User: Which surface does this minibinder cover on its target, an archaeal 6,7-dimethyl-8-ribityllumazine synthase?

Target: MTTLGLVVAQFNRAITERMEVHAVEAADEHGTEIASTVSVPGVYDAPLAADRLARREDIDAVCVLGTVIEGDTDHDQVVAHEAARSLSAVSIDRDTPITLGVTGPGMSSAEAREREDKGAEAVESALALTEALP

Starting binder: PPSQRERLLRRLIRRLENPNDPEYQAFDRYYAAPPAYYPLEQEEGANSPEGMAERRRYYRRLLERYLRQQ

Reply: It covers a largely charged helical face, target R13 to D28, and a neighboring patch around target F11, H75 and V79. Binder helices 1 and 3 lie on the face, while helix 2 and a long loop reach the patch. All structures and outcomes here are computed predictions, not measurements.

User: What happens with the binder mutations P35N and Y59R?

Reply: P35 grazes target Y44 and D45, while Y59 lies against target E17 and R18 and hydrogen-bonds to E17. The pair is predicted to be very harmful. No reliable placement emerges for this variant. Arginine might be repelled by target R18, but either mutation could be responsible.

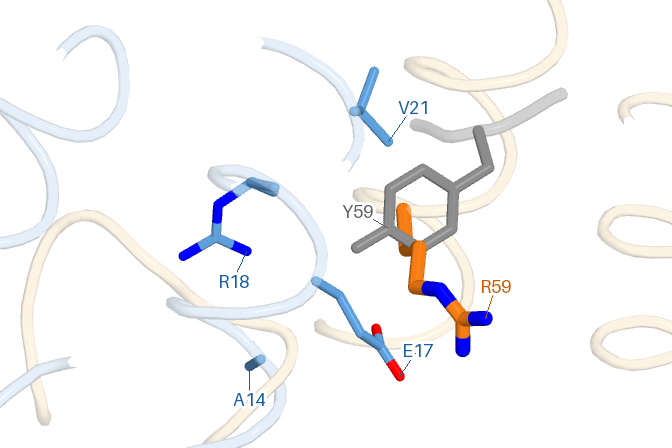
Y59R overlaid on the earlier pose near target E17 and R18, with the old side chain gray, the new one orange and target residues blue. Dashes in these pictures mark polar contacts in a single prediction; some don't hold up in repeat predictions, and the text doesn't count them.

User: And R5L with Y31F?

Reply: R5, in helix 1, touches target E25 and bonds through its backbone to target D28. Y31, in helix 2, meets target Q10 and S39. This step is predicted to be helpful, making it the incumbent, the design that further mutations build on. L5 keeps those contacts and adds target V24, while F31 meets target Q10, F11 and P41. Both find nonpolar partners, which may explain their joint benefit.

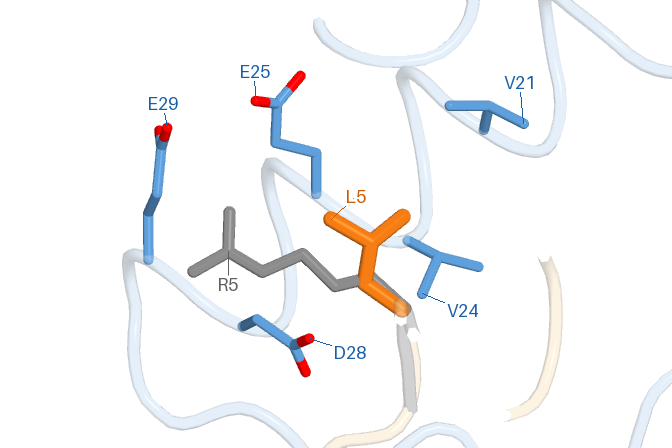
R5L beside target V24, E25 and D28.

User: How about R55W and Y59D, in helix 3?

Reply: R55 sits by target R13 and A14 and forms a salt bridge with target E17, and Y59 rests on target R18. Together the mutations are predicted to be very harmful. W55 touches R13 and A14 but lacks the bridge, and D59 brings negative charge close to E17. Attraction to that glutamate probably gives way to repulsion.

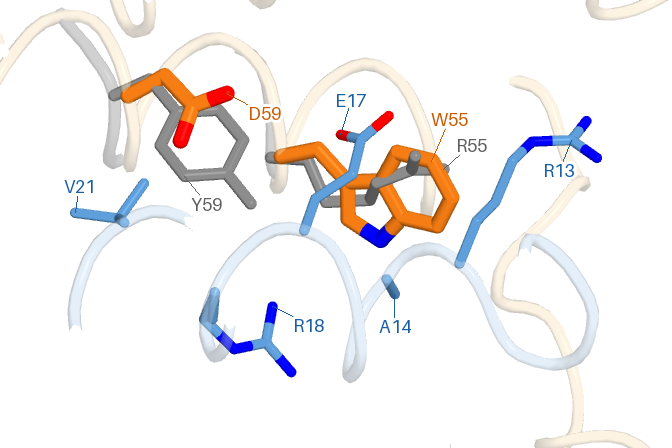
R55W and Y59D with target R13, A14, E17 and R18.

User: What do L8Y and L40G do?

Reply: In helix 1, L8 covers target E20, V21 and V24, and in the loop, L40 covers target F11, H75 and V79. The step is predicted to be harmless, with no gain, so the incumbent stays. Y8 hydrogen-bonds to target E20 and the E17 backbone, while G40 makes little contact. Gains and losses may cancel.

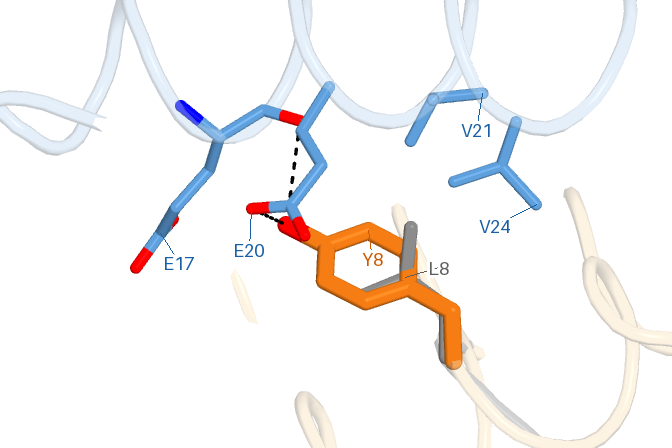
L8Y among target E17, E20, V21 and V24.

User: And L40F with Q42E?

Reply: Both loop residues contact target F11, with L40 also reaching target H75 and V79. The predicted effect is neutral. F40 retains only F11, and E42 bonds to the backbone of target N12 as binder E41 loses its bond to that residue, which looks like an even trade.

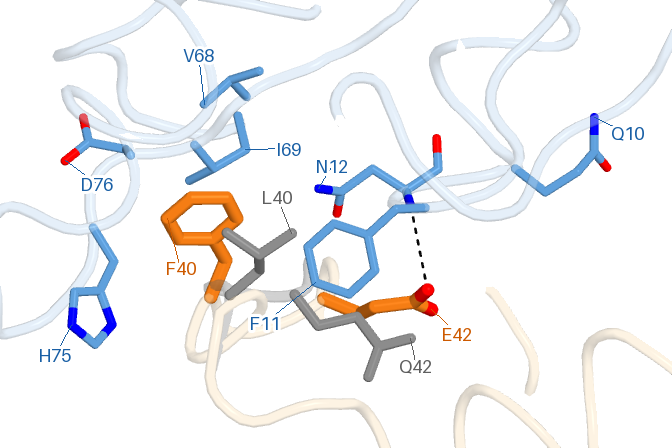
L40F and Q42E near target F11, N12 and H75.

User: What about E43L and N47F, also in the loop?

Reply: E43 forms a salt bridge with target R113, touches target I15 and S109, and bonds through its backbone to target N12. N47 skims target R13. This combination is predicted to be very harmful. F47 settles against R13, but L43 only brushes N12, and binder L40 loses its contacts. Removing the charged anchor may loosen the loop.

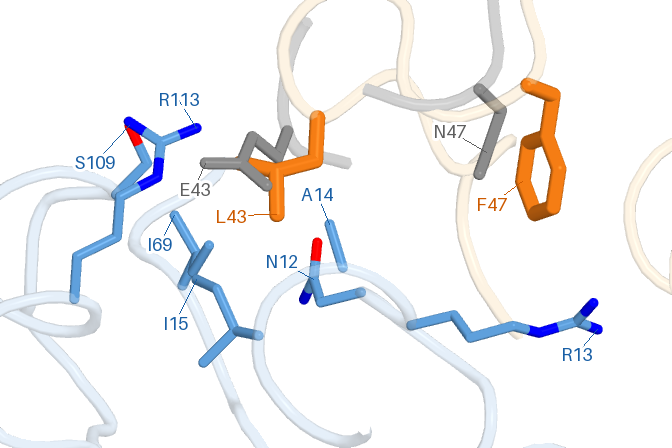
E43L and N47F with target N12, R13, I15, S109 and R113.

User: How do F31V and Y59F fare?

Reply: F31 lies against target Q10, F11 and P41, and Y59 against target R18. They are predicted to be harmless, leaving the incumbent in place. V31 keeps F11 and P41, while F59 spans target E17, R18 and V21. That suggests the tyrosine hydroxyl is dispensable when the ring remains.

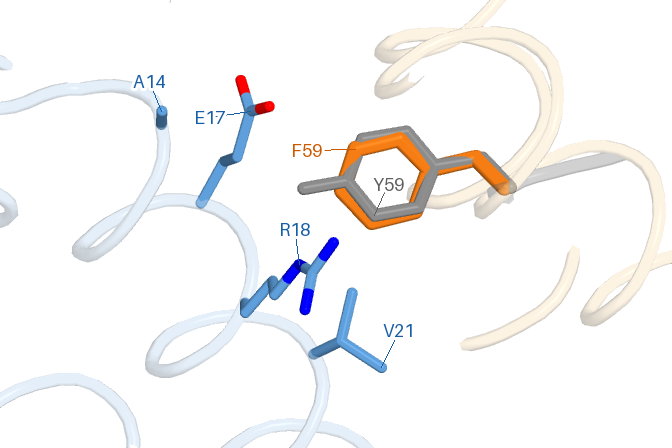
Y59F beside target E17, R18 and V21.

User: And Q42N with Y59N?

Reply: Q42 contacts target F11, and Y59 target R18. The prediction is that this step is very harmful. Modeling yields no dependable arrangement, so contacts cannot explain it, though losing the large ring at binder position 59 is a plausible cause.

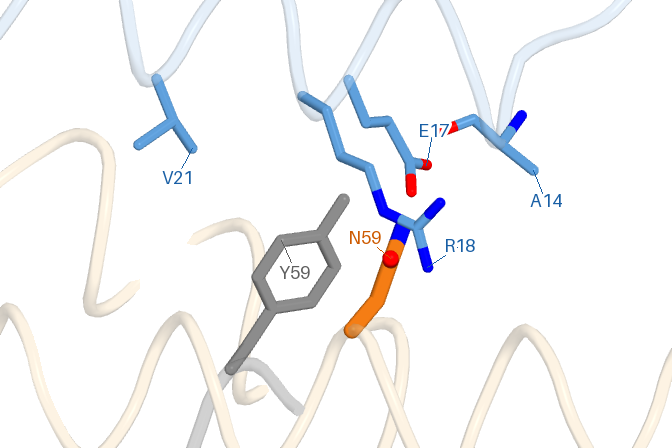
Y59N overlaid on the earlier pose near target E17, R18 and V21.

User: What comes of P39G and N47Y?

Reply: In the loop, P39 rests on target H75, and N47 lightly meets target R13. The pair is predicted to be harmless but no better, and is not kept. G39 only skims target T73 and H75, while Y47 hydrogen-bonds to the backbone of target R13 and A14. This step cannot separate their effects.

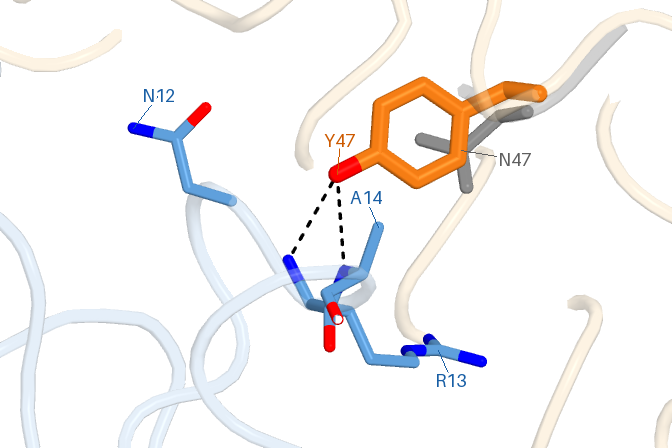
N47Y near target N12, R13 and A14.

User: How about P34H with A46T?

Reply: Both are loop positions: P34 has no lasting target contact, and A46 just reaches target A14. The step is predicted to be helpful, and both mutations join the incumbent. H34 still has no steady partner, but T46 sits against A14. The larger threonine may fill a gap, although an effect of H34 on loop shape is also possible.

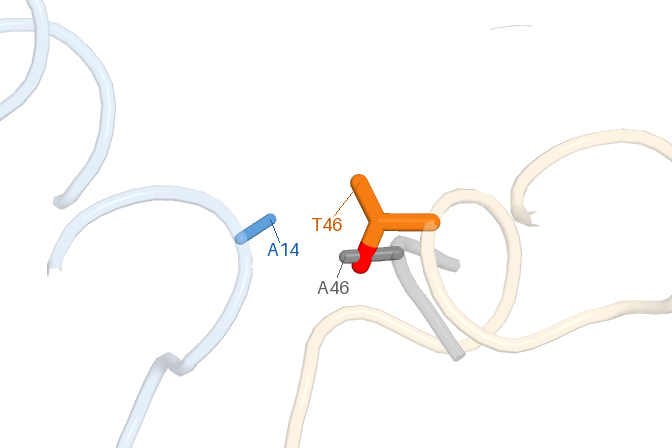
A46T beside target A14.

User: What does F31L do alone?

Reply: F31 still contacts target Q10, F11 and P41. Leucine is predicted to be harmless, without displacing the incumbent. Like valine, it keeps F11 and P41, so nonpolar contact seems to matter more here than aromaticity.

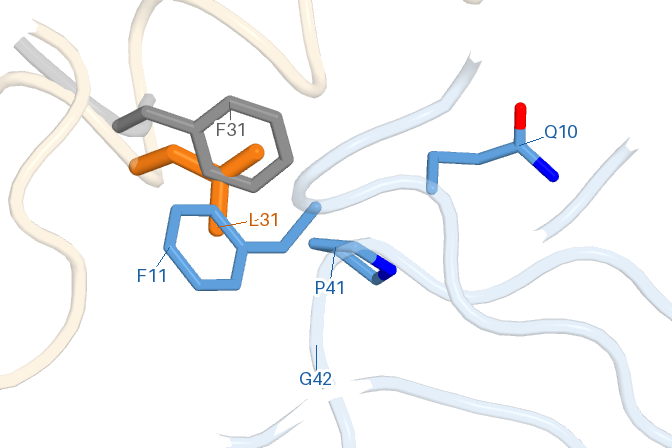
F31L with target Q10, F11 and P41.

User: And R55I?

Reply: R55 pairs with target E17 and touches target A14, close to the like-charged target R13. Replacing it is predicted to be very harmful. I55 makes no stable contact, and binder Y24 also loses its hydrogen bond to E17. Binder R15 picks up a salt bridge to E17, but apparently cannot stand in for R55.

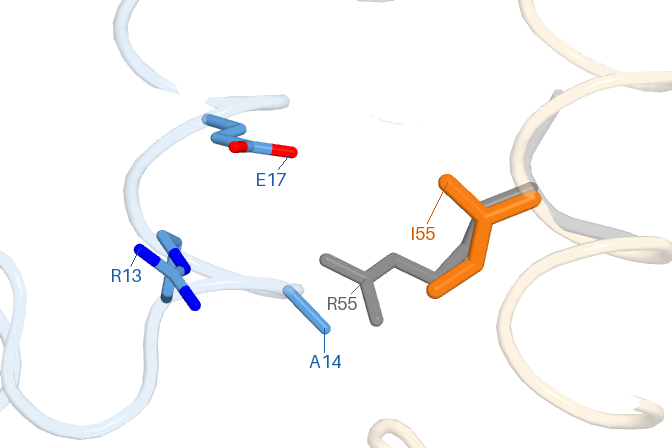
R55I near target R13, A14 and E17.

User: What about N47Y by itself?

Reply: N47 has only a glancing contact with target R13. On this incumbent, the mutation is predicted to be harmful. Y47 merely brushes target Q10 and R13, without its earlier backbone bonds, and binder Y37 and Y38 lose contacts with target H75, G42 and D45. The added bulk may shift the loop.

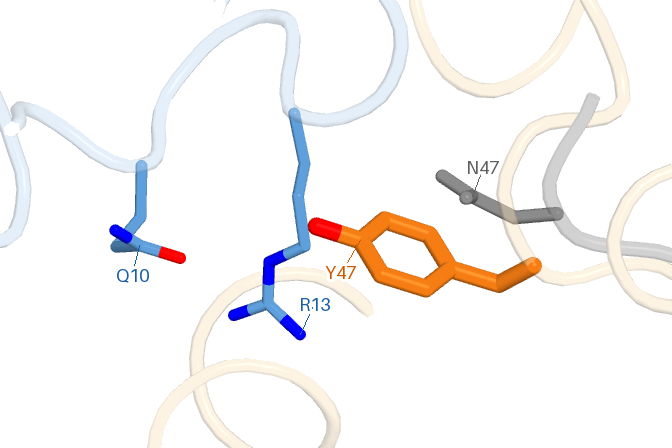
N47Y beside target Q10 and R13.

User: How do P39F and Y59H fare?

Reply: P39 now touches target G71, while Y59 lies on target E17 and R18, hydrogen-bonding to E17. The two together are predicted to be very harmful. No trustworthy pose results. Histidine may be too small and polar to replace tyrosine, but F39 could also contribute.

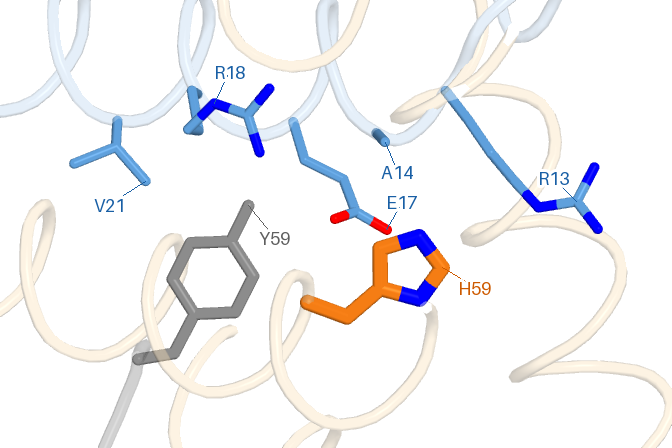
Y59H overlaid on the earlier pose near target E17, R18 and V21.

User: And Q42S?

Reply: In this incumbent, Q42 hardly reaches target N12. The mutation is predicted to make no real difference and is not kept. S42 grazes target N12, I69 and S109, so one marginal contributor probably replaces another.

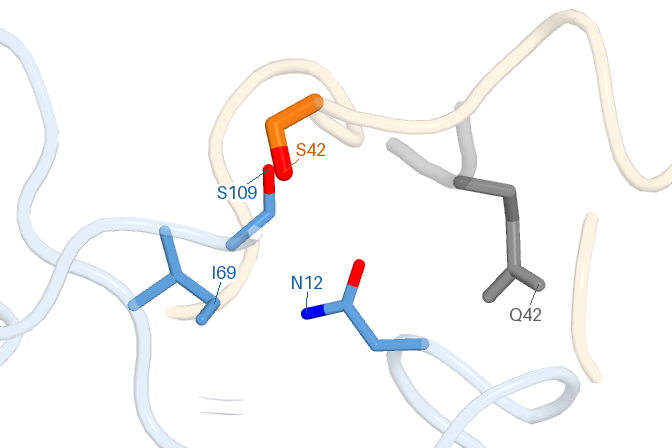
Q42S near target N12, I69 and S109, with the old binder overlaid on the new pose.

User: What does A36E do?

Reply: A36, in the loop, leans on target H75. Glutamate is predicted to be harmless, and the incumbent stands. E36 bonds to H75 through its own backbone, which suggests the new charge adds little.

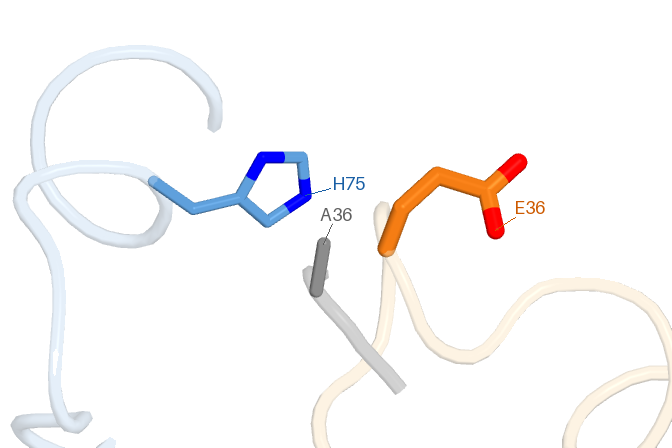
A36E beside target H75.

User: What about P39G by itself?

Reply: P39 lies against target G71. This mutation is predicted to be helpful and enters the incumbent. G39 only skims target T73 and H75, but its neighbors rearrange: binder A36 meets target Y44, and binder Y37 gains target F11 and a bond to the G42 backbone as binder Y38 withdraws from both. Glycine's flexibility may let the loop reseat. In the earlier pairing, N47Y may have masked that benefit.

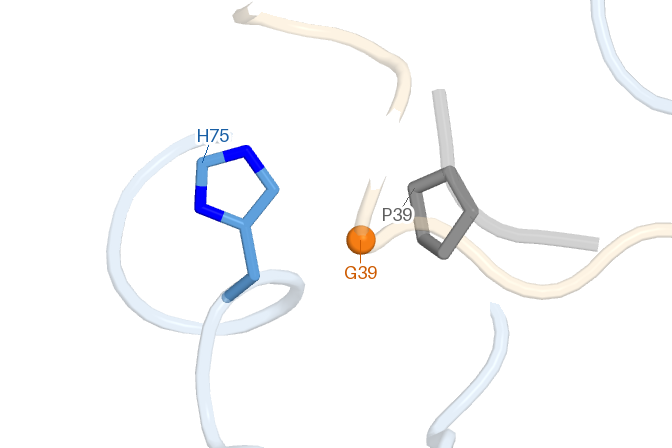
P39G near target H75, with the old binder overlaid on the new pose.

User: And F31L with E43W?

Reply: F31 meets target Q10, F11 and P41, while E43 engages target N12, I15, S109 and R113. The step is predicted to be very harmful. L31 keeps only F11, and W43 lies on target R13, with the R113 salt bridge gone. Since F31L alone is tolerated on the previous incumbent, E43W is the likelier cause.

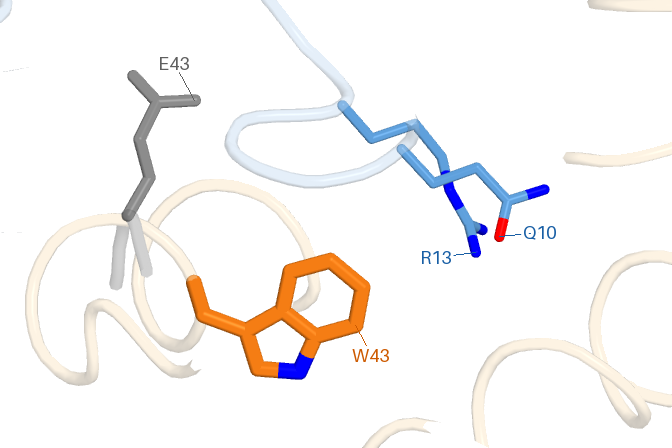
E43W near target Q10 and R13, with the old binder overlaid on the new pose.

User: Which design is best overall, and what does this target want?

Reply: The best carries R5L, Y31F, P34H, P39G and A46T. It is predicted to be far better than the start, with a confidently modeled interface.

Final binder: PPSQLERLLRRLIRRLENPNDPEYQAFDRYFAAHPAYYGLEQEEGTNSPEGMAERRRYYRRLLERYLRQQ

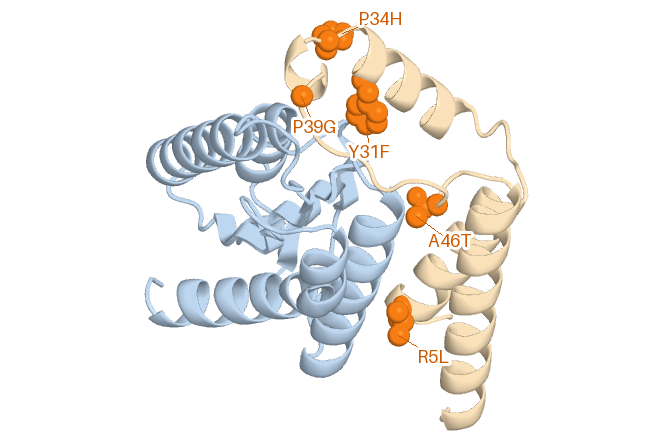
The final complex, with the target pale blue, the binder pale orange and side chains that differ from the start as orange spheres.

The predictions favor complementary charges at binder E43, facing target R113, and binder R55, facing target E17. They also favor tyrosine or phenylalanine at binder position 59, across target E17, R18 and V21. Only R55 is supported by a lone mutation, so the case for the other two rests on paired steps.

Around these anchors, the favored design has nonpolar side chains at binder positions 5 and 8, against target V24, and at 31, against target F11 and P41. Its loop has threonine at 46 beside target A14, and glycine at 39, which appears to help binder Y37 settle against target F11 and G42. Binder positions 36, 40 and 42 tolerate the substitutions tried.

The predictions argue against hydrophobic replacements for binder E43 or R55, charged or smaller polar residues at 59, and probably bulky rings at 47.